# A nanobody against a helix and strand of an amidohydrolase

Our target is an amidohydrolase from Hyphomicrobiales, or possibly one domain of it: MADTSARLFNCCTGHAAPDWKQFERLELAGCMDDPSEPGHTLGLLPAFKAKFFTIYGRFPEPDGTCEAITDVFYPLEALEVAAELALLSGLPVIVHPSLADC

Our starting binder is a nanobody of 117 residues: QLQLVESGGGLVQAGGSLRLSCTASGSIGVMGWFRQGPGKEREFVASISKNSDYKYYVDSVKGRFTISRDNAKNTLYLQMNSLKSEDTAVYYCAAISIQGMEFYPHWGKGTRVTVSS

This is the structural model for those sequences.
């Protein structure tokens, strides 16, 4: 049986759903490990450069920071996971422009 | 436009069962059920991925409700067992479609479930 919690929430504590009320939206971005800074992630990449995809929860302004919810390896699966999280949370999804214009 | 039409609601005694259906006018990705009880806000009940590999439930229905889908018929189901008075609500079918990296929510008009004591 497939592990839905790991698929949806692998960046969340205990692979549990976060409190969706803290976020104003979900965001999807392409990412890779930073080759010049081990342990760090480069985000906001175009799809052809990305090594994985992350769905984030965005905190409201003025803070505007975000929290990673889940990492997904394949781009089509990332779209599906983003849609699953959007349905679950009731939040809109913003695909980072670098992914949409590619 | 994608249309979602629910059916199967009705009056049932506590401890009883009902199966809800939702027919979509076309193929769609993730689908799910929400409900809105009297004087309450609409709340998530369950969701199912396109290929039925992943199902997710709100805690209050785990073990009692089962979500499923038949993609050949574009139909979503919710089997509701061991019904309680607090399950009384209008149940809504919902889905997210994706076009050109845009995410579009879709909602049905709802089917009423009343659980009597």
């Amino acid at each position: 049986m497939a592990d839905t919690s790991a698929r949806l929430f692998n960046c969340c504590t205990g692979h549990a759903a976060p409190d969706w009320k803290q976020f104003e939206r979900l965001e999807l971005a392409g990412c890779m490990d930073d080759p010049s800074e081990p342990g760090h992630t480069l985000g906001l990449l175009p799809a052809f450069k990305a090594k994985f995809f992350t769905i984030y929860g965005r905190f409201p302004e003025p803070d505007g920071t975000c929290e990673a919810i889940t990492d997904v390896f394949y781009p089509l699966e990332a779209l599906e996971v983003a849609a699953e999280l959007a349905l679950l949370s009731g939040l809109p999804v913003i695909v980072h422009p670098s992914l949409a214009d590619c | 436009q994608l249309q979602l039409v629910e059916s199967g609601g009705g009056l049932v005694q506590a401890g009883g069962s009902l199966r809800l259906s939702c027919t979509a006018s076309g193929s769609i990705g993730v689908m799910g059920w929400f409900r809105q009880g009297p004087g309450k806000e609409r709340e998530f009940v369950a969701s199912i991925s396109k290929n039925s590999d992943y199902k997710y439930y709100v805690d209050s229905v785990k073990g009692r409700f089962t979500i499923s889908r038949d993609n050949a018929k574009n139909t979503l189901y919710l089997q509701m067992n061991s019904l309680k008075s607090e399950d009384t609500a209008v149940y809504y079918c919902a889905a997210i479609s994706i076009q050109g990296m845009e995410f579009y929510p879709h909602w049905g008009k709802g089917t009423r479930v009343t659980v009597s004591s």

We number residues sequentially along each chain, without an antibody scheme. Every structure here is a computer prediction, and every outcome comes from scoring its interface, with nothing measured.

## The site

Picture a target helix running from L79 to L88. It offers leucines and alanines, along with the acidic E80 and E84. Nearby lie a strand carrying V93 and V95, and an N-terminal loop carrying R7 and L8.

The starting binder meets the helix with V30, F34, F44, I96 and I98. Its M101 and F103 span helix and strand, while its Y54 and Y56 lie against the loop. Each trial changes the best binder so far, which we call the parent.

## The helix face and its neighbours

Trial 1 makes the changes S49->D and Y54->V. In the parent, S49 grazes target E84, and Y54 rests on target A2, T4 and R7. The variant is far inferior by the score, and has no reliable bound pose. Placing an acid near E84 could be costly, as could removing the ring from the loop.

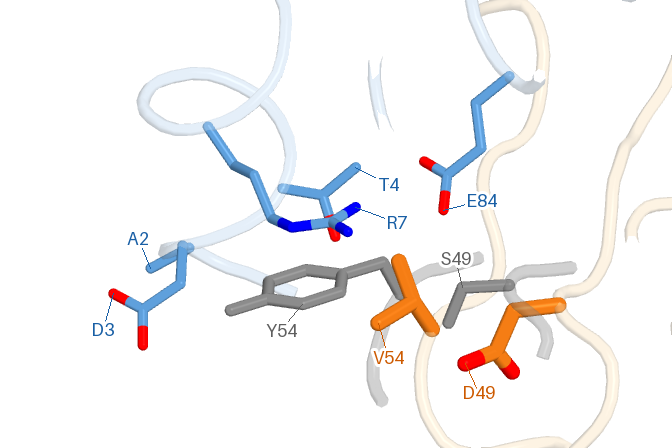
S49->D and Y54->V near target A2, T4, R7 and E84, with old side chains gray, new ones orange and target residues blue. In every panel, a dashed line is a polar contact in that particular model; only those that persist from model to model count as bonds in the text.

Trial 2 pairs I96->L with F103->I. Binder I96 lies on target A83 and L87, while F103 touches target L79, A82, A83, V93 and V95. The pair is predicted to destabilize the complex greatly, and the binder cannot be placed with confidence. Both replacements are hydrophobic, so shape probably matters at one or both positions.

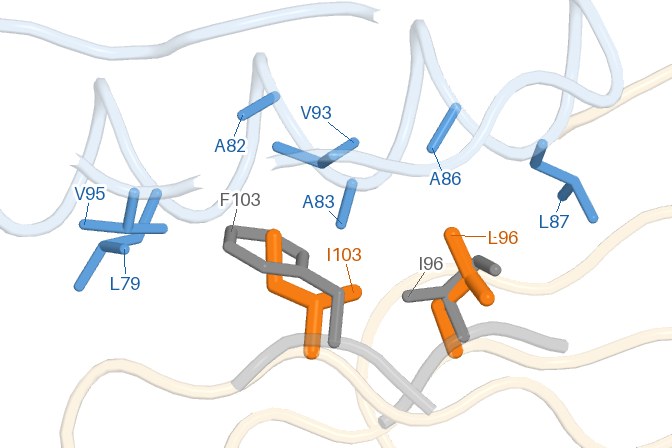
I96->L and F103->I among target L79, A82, A83, L87, V93 and V95.

In trial 3, Y54->N and F103->Q put amides in place of the rings on the target's loop and between its helix and strand. By the score, this is far inferior. We have no trustworthy pose to inspect, but glutamine would plausibly be a poor match for the nonpolar surface under binder position 103.

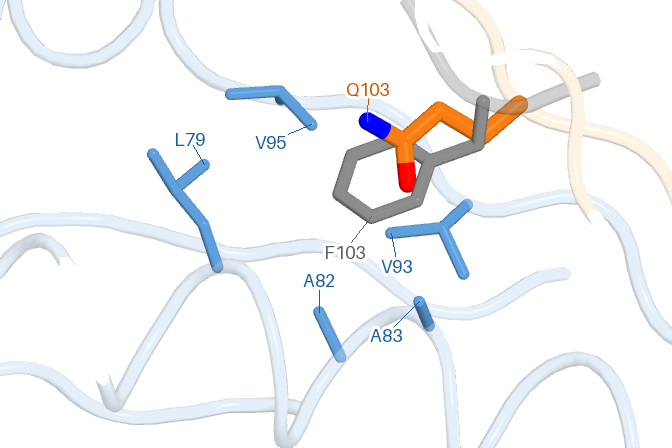
F103->Q beside target L79, A82, A83, V93 and V95.

Trial 4 brings G100->N and M101->L. Binder G100 has no consistent target contact, and M101 touches target L79 and V95. These changes are predicted to stabilize the complex, and both pass into the new parent. L101 keeps those contacts and adds target A100, while N100 finds no regular partner. Leucine may fit this patch more snugly, though an effect of asparagine on the binder's own loop cannot be excluded.

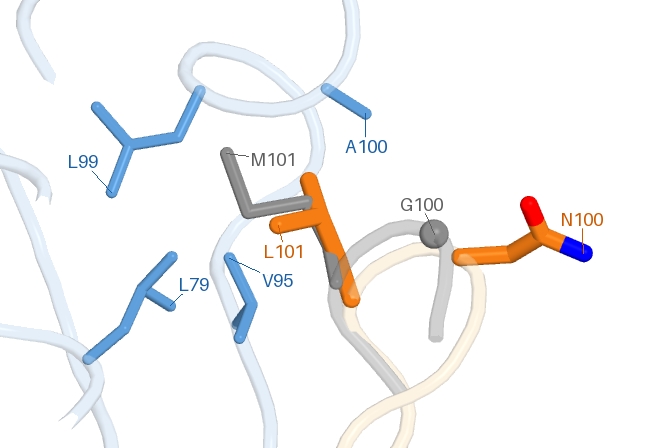
G100->N and M101->L near target L79, V95, L99 and A100.

Trial 5 combines G32->V and S49->D, where the old residues only brush target L87 and E84, respectively. The result is inferior by the score. V32 now presses on L87, D49 grazes target R7, and binder S47 gains a hydrogen bond to E84. However, binder V30 loses target L87, and binder Y56 loses target L88. The new contacts seem to come at the expense of existing packing.

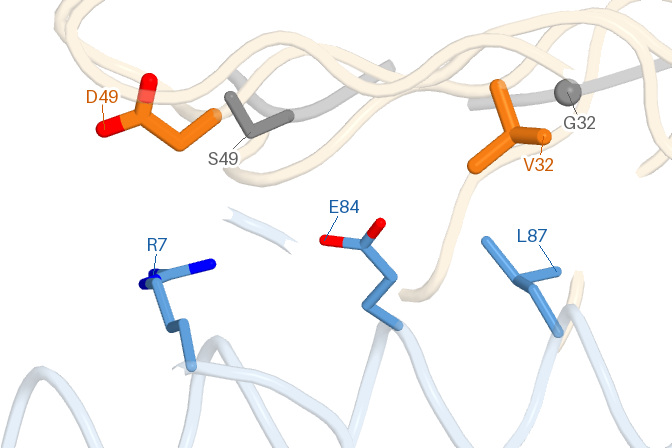
G32->V and S49->D with target R7, E84 and L87.

Trial 6 makes G32->H, at the fringe of target L87, and F103->L, replacing the ring between helix and strand. We get a large predicted destabilization, with no dependable pose. Histidine may crowd the helix, or leucine may leave part of the ring's space empty.

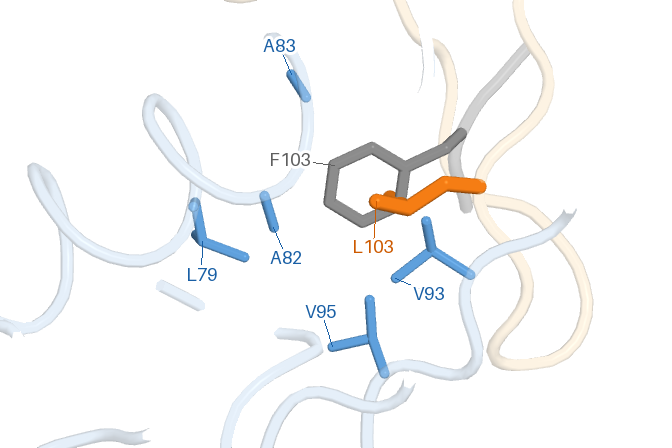
F103->L against target L79, A82, A83, V93 and V95.

Trial 7 makes L101->M and F103->Y. The leucine touches target L79, V95 and A100, and the phenylalanine sits beside it, across helix and strand. This variant is inferior to the parent by the score. M101 lacks the A100 contact, and binder Y54 leaves target T4. Y103 keeps most of the ring's packing and hydrogen-bonds to the backbone of target L79, while binder K50 gains a backbone hydrogen bond with target E80. Apparently these bonds do not repay the lost packing or the cost of burying a hydroxyl.

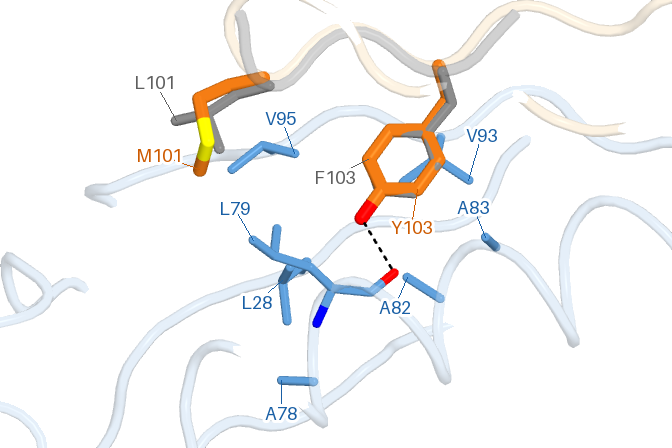
L101->M and F103->Y among target L79, A82, A83, V93 and V95.

In trial 8 we have A95->K and F103->N. Binder A95 scarcely reaches target L87, whereas F103 covers the patch from target L79 to V95. The score puts this variant far below the parent, and its binding pose is uncertain. A charge and a short amide are probably both awkward in such nonpolar surroundings.

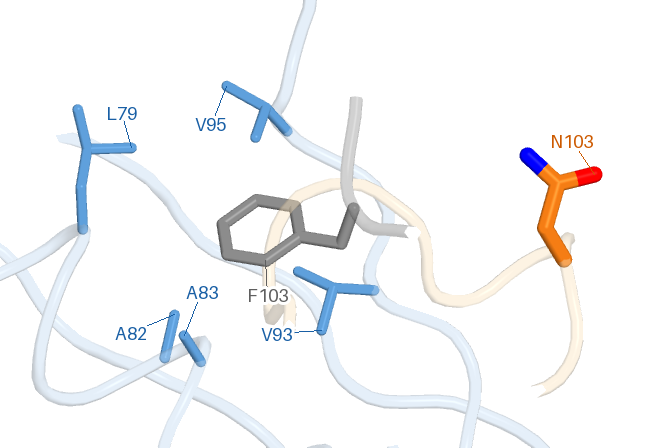
F103->N, with the variant laid onto the parent's pose, beside target L79, A82, A83, V93 and V95.

Trial 9 enlarges two side chains through S49->H and I96->W. S49 skims target E84, and I96 in this parent rests on target A83, A86 and L87. The changes are predicted to destabilize the complex severely. No convincing pose emerges, perhaps because tryptophan is too large to lie against the helix, although histidine may contribute.

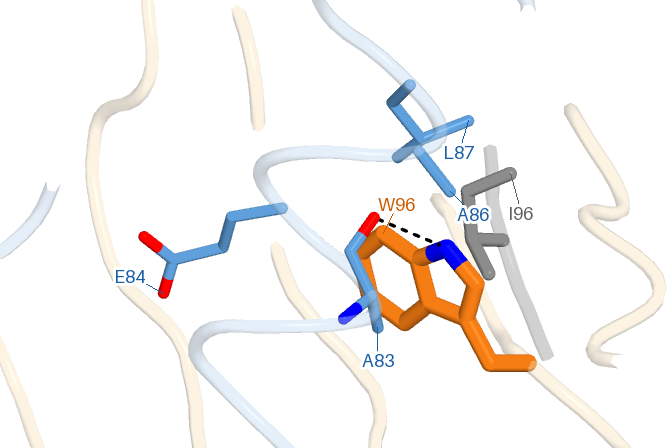
I96->W facing target A83, E84, A86 and L87.

## Around the helix's glutamates

Trial 10 makes G29->N and V30->A. G29 has no lasting contact with the target, and V30 touches target A83, E84 and L87. The variant is superior by the score and becomes the parent, keeping N100 and L101 as well. N29 lies against target E80 and hydrogen-bonds to it, and binder K50 now touches E80 too. A30 retains A83 and E84 but gives up L87. The new polar contact is a likely benefit, and the smaller neighbour may help it form, but we cannot divide the credit.

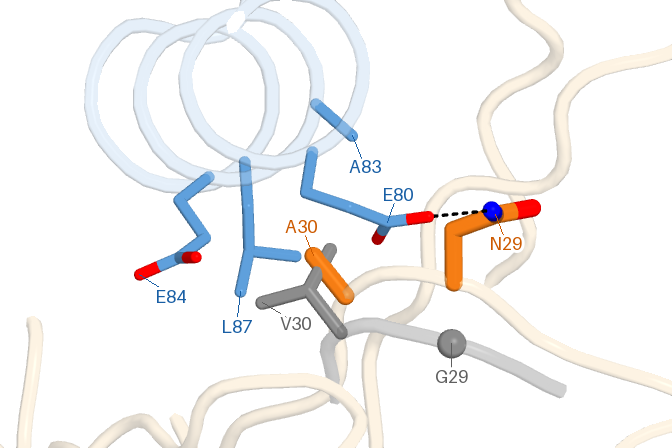
G29->N and V30->A along target E80, A83, E84 and L87.

Trial 11 introduces charges with Y54->R and I98->D. In this parent Y54 leans on target R7, and I98 on target L79 and A83. The predicted destabilization is large. R54 forms a salt bridge with target E84 but sits close to the positive R7, and D98 has no stable contact. Binder N29 loses target E80, while binder E41 gains a salt bridge with target K21. Lost packing and charge repulsion probably outweigh the new pairings.

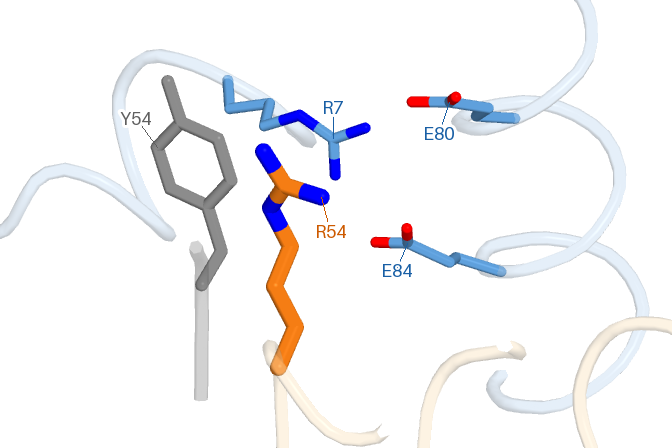
Y54->R with target R7, E80 and E84.

Trial 12 tries A95->V and I96->Y, where the alanine brushes target L87 and the isoleucine covers target A83, A86 and L87. It comes out inferior by the score. V95 still only brushes L87, Y96 loses that residue, and the binder shifts: its N29 moves from target E80 to E84, and its F44 from target L88 to G90. The added bulk seems to push it out of register with the helix.

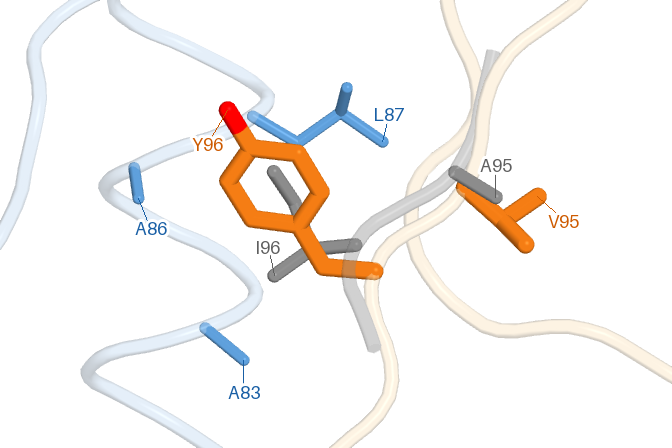
A95->V and I96->Y beside target A83, A86 and L87.

Trial 13 makes A30->R and S47->Y. A30 sits on target A83 and E84, and S47 lightly touches target L87 and L88. Together they are predicted to destabilize the complex greatly. The new contacts look attractive, since R30 makes a salt bridge to target E80 and Y47 lies across E84, L87 and L88. Yet binder N29 and K50 both lose E80. That displacement may matter, though the contacts do not fully explain so large a drop.

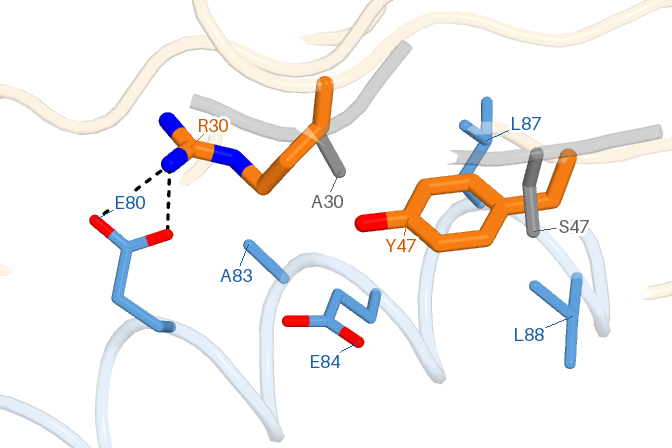
A30->R and S47->Y along target E80, A83, E84, L87 and L88.

## The hydrophobic patch and the N-terminal loop

In trial 14, Y56->F alters a ring that touches target L8, and I96->R replaces the side chain on target A83, A86 and L87. The variant is far inferior by the score, with no reliable placement on the target. Arginine on a nonpolar helix face is the likelier cause, but the missing hydroxyl is not tested alone.

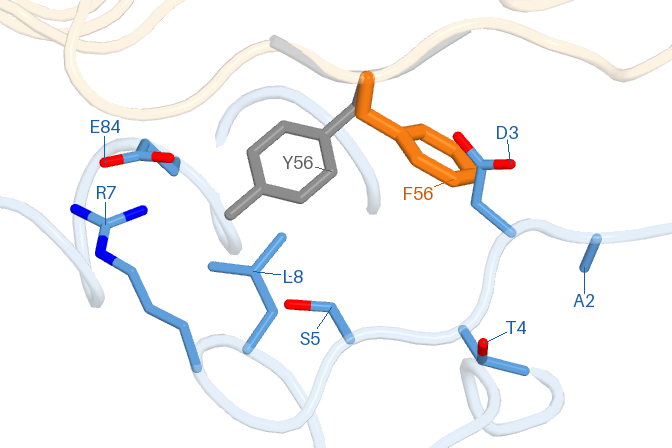
Y56->F, with the variant laid onto the parent's pose, near target T4, S5, R7, L8 and E84.

Trial 15 couples Y54->F, at target R7, with F103->D, between the target's helix and strand. Strong destabilization is predicted. F54 stays on R7. Binder D103 and L101 make backbone-to-backbone hydrogen bonds with target V93 and V95, respectively, but the ring's packing is gone, and binder I98 and L101 both lose target L79. Pairing with the strand appears to be a poor substitute for covering the hydrophobic patch.

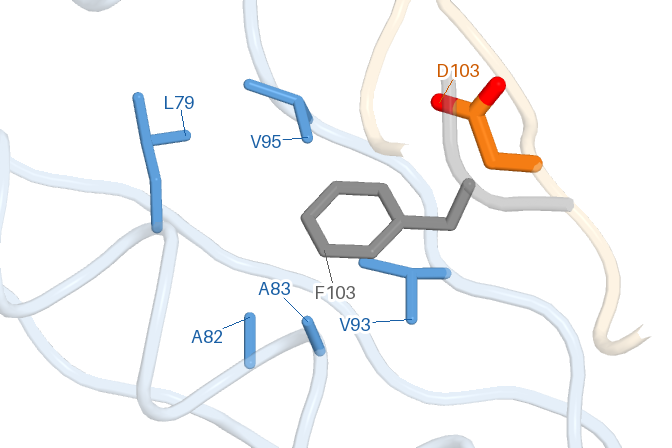
F103->D near target L79, A82, A83, V93 and V95.

Trial 16 makes L101->S and F103->Y. Both old residues touch target L79 and V95, with the leucine extending to A100 and the ring to A82, A83 and V93. By the score it is far inferior, and the pose is unresolved. Y103 retains a pose alongside methionine in trial 7, so losing the hydrophobic side chain at 101 probably adds to the damage, although the parents differ.

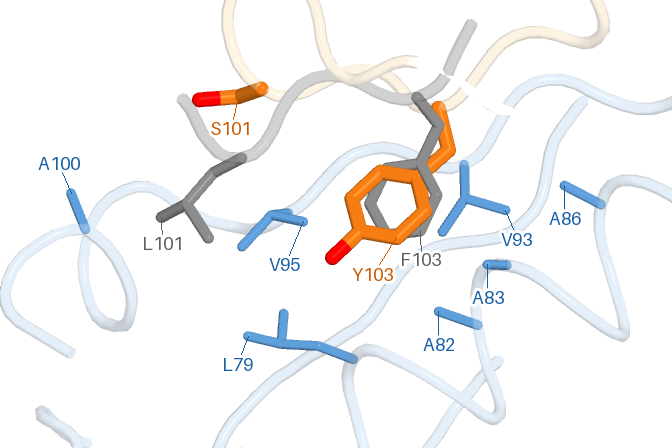
L101->S and F103->Y among target L79, A82, A83, V93, V95 and A100.

## The rim at target E80 and R7

Trial 17 makes N29->L and Y54->A. N29 hydrogen-bonds to target E80, and Y54 rests on target R7. The pair is predicted to destabilize the complex. L29 turns to target L79 and A83, while A54 still touches R7. Binder K50 loses E80, and binder N51 takes up hydrogen bonding to it. This arrangement may serve E80 less well, or alanine may cover too little of the loop.

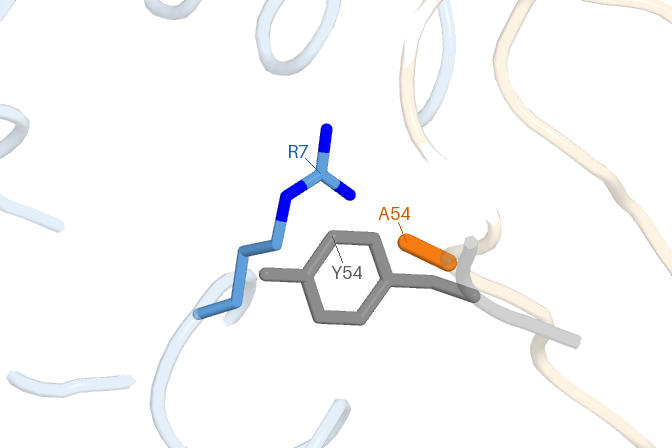
Y54->A next to target R7.

Trial 18 combines N29->G with A30->P, changing a partner of target E80 and the alanine on target A83 and E84. The outcome is inferior by the score. P30 keeps the alanine's contacts, but G29 holds nothing consistently and binder K50 leaves E80. The missing amide is a plausible cause, as is proline's constraint on the backbone.

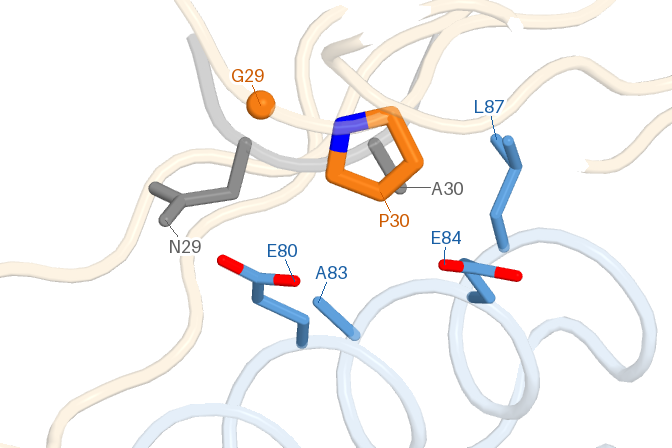
N29->G and A30->P with target E80, A83, E84 and L87.

Trial 19 pairs A30->P with K50->A. The alanine lies on target A83 and E84, and the lysine on target E80. The prediction is a less stable complex. P30 preserves its position's contacts, A50 has no regular partner, and binder N29, though unchanged, loses its hold on E80. Either proline reshapes the binder's loop, or K50 may help to position N29; this trial cannot separate those possibilities.

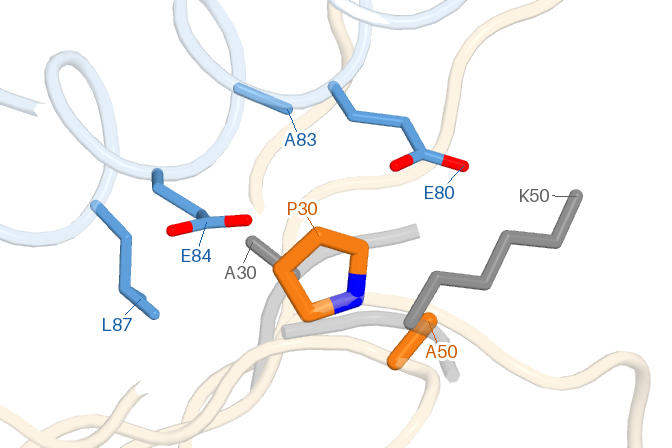
A30->P and K50->A near target E80, A83, E84 and L87.

## The whole interface

The best design overall comes from trial 10 and carries G29->N, V30->A, G100->N and M101->L. It is far superior to the start by the score, and its interface is predicted with confidence.

Here is its sequence: QLQLVESGGGLVQAGGSLRLSCTASGSINAMGWFRQGPGKEREFVASISKNSDYKYYVDSVKGRFTISRDNAKNTLYLQMNSLKSEDTAVYYCAAISIQNLEFYPHWGKGTRVTVSS

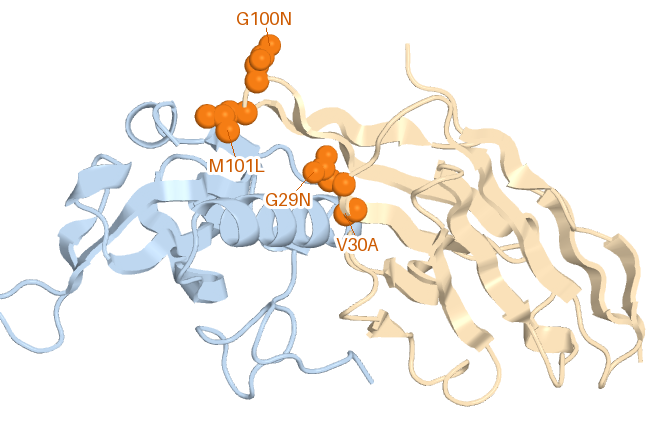
The final complex, with the target pale blue, the binder pale orange and the side chains that differ from the start as orange spheres.

So what does this target want from a binder? The predictions favor a closely fitted hydrophobic centre. Binder F103 spans the target's helix and strand, L101 covers target L79, V95 and A100, and the isoleucines at binder positions 96 and 98 lie along the helix. Every variant that replaces F103 or I96 is inferior, though each carries a second change. Binder F34 and F44 touch target L87 and L88, and remain untested.

At the rim, the predictions favor a hydrogen-bonding asparagine at binder position 29, a small alanine at 30 and a lysine at 50, with N29 and K50 both meeting target E80. They also favor keeping the tyrosines at binder positions 54 and 56 against target R7 and L8.

They argue against charged or small polar side chains on the hydrophobic patch, large residues at binder position 96, and arginine or proline at 30. On this surface, a new hydrogen bond or salt bridge is generally not predicted to pay when it costs the central packing or the arrangement around E80.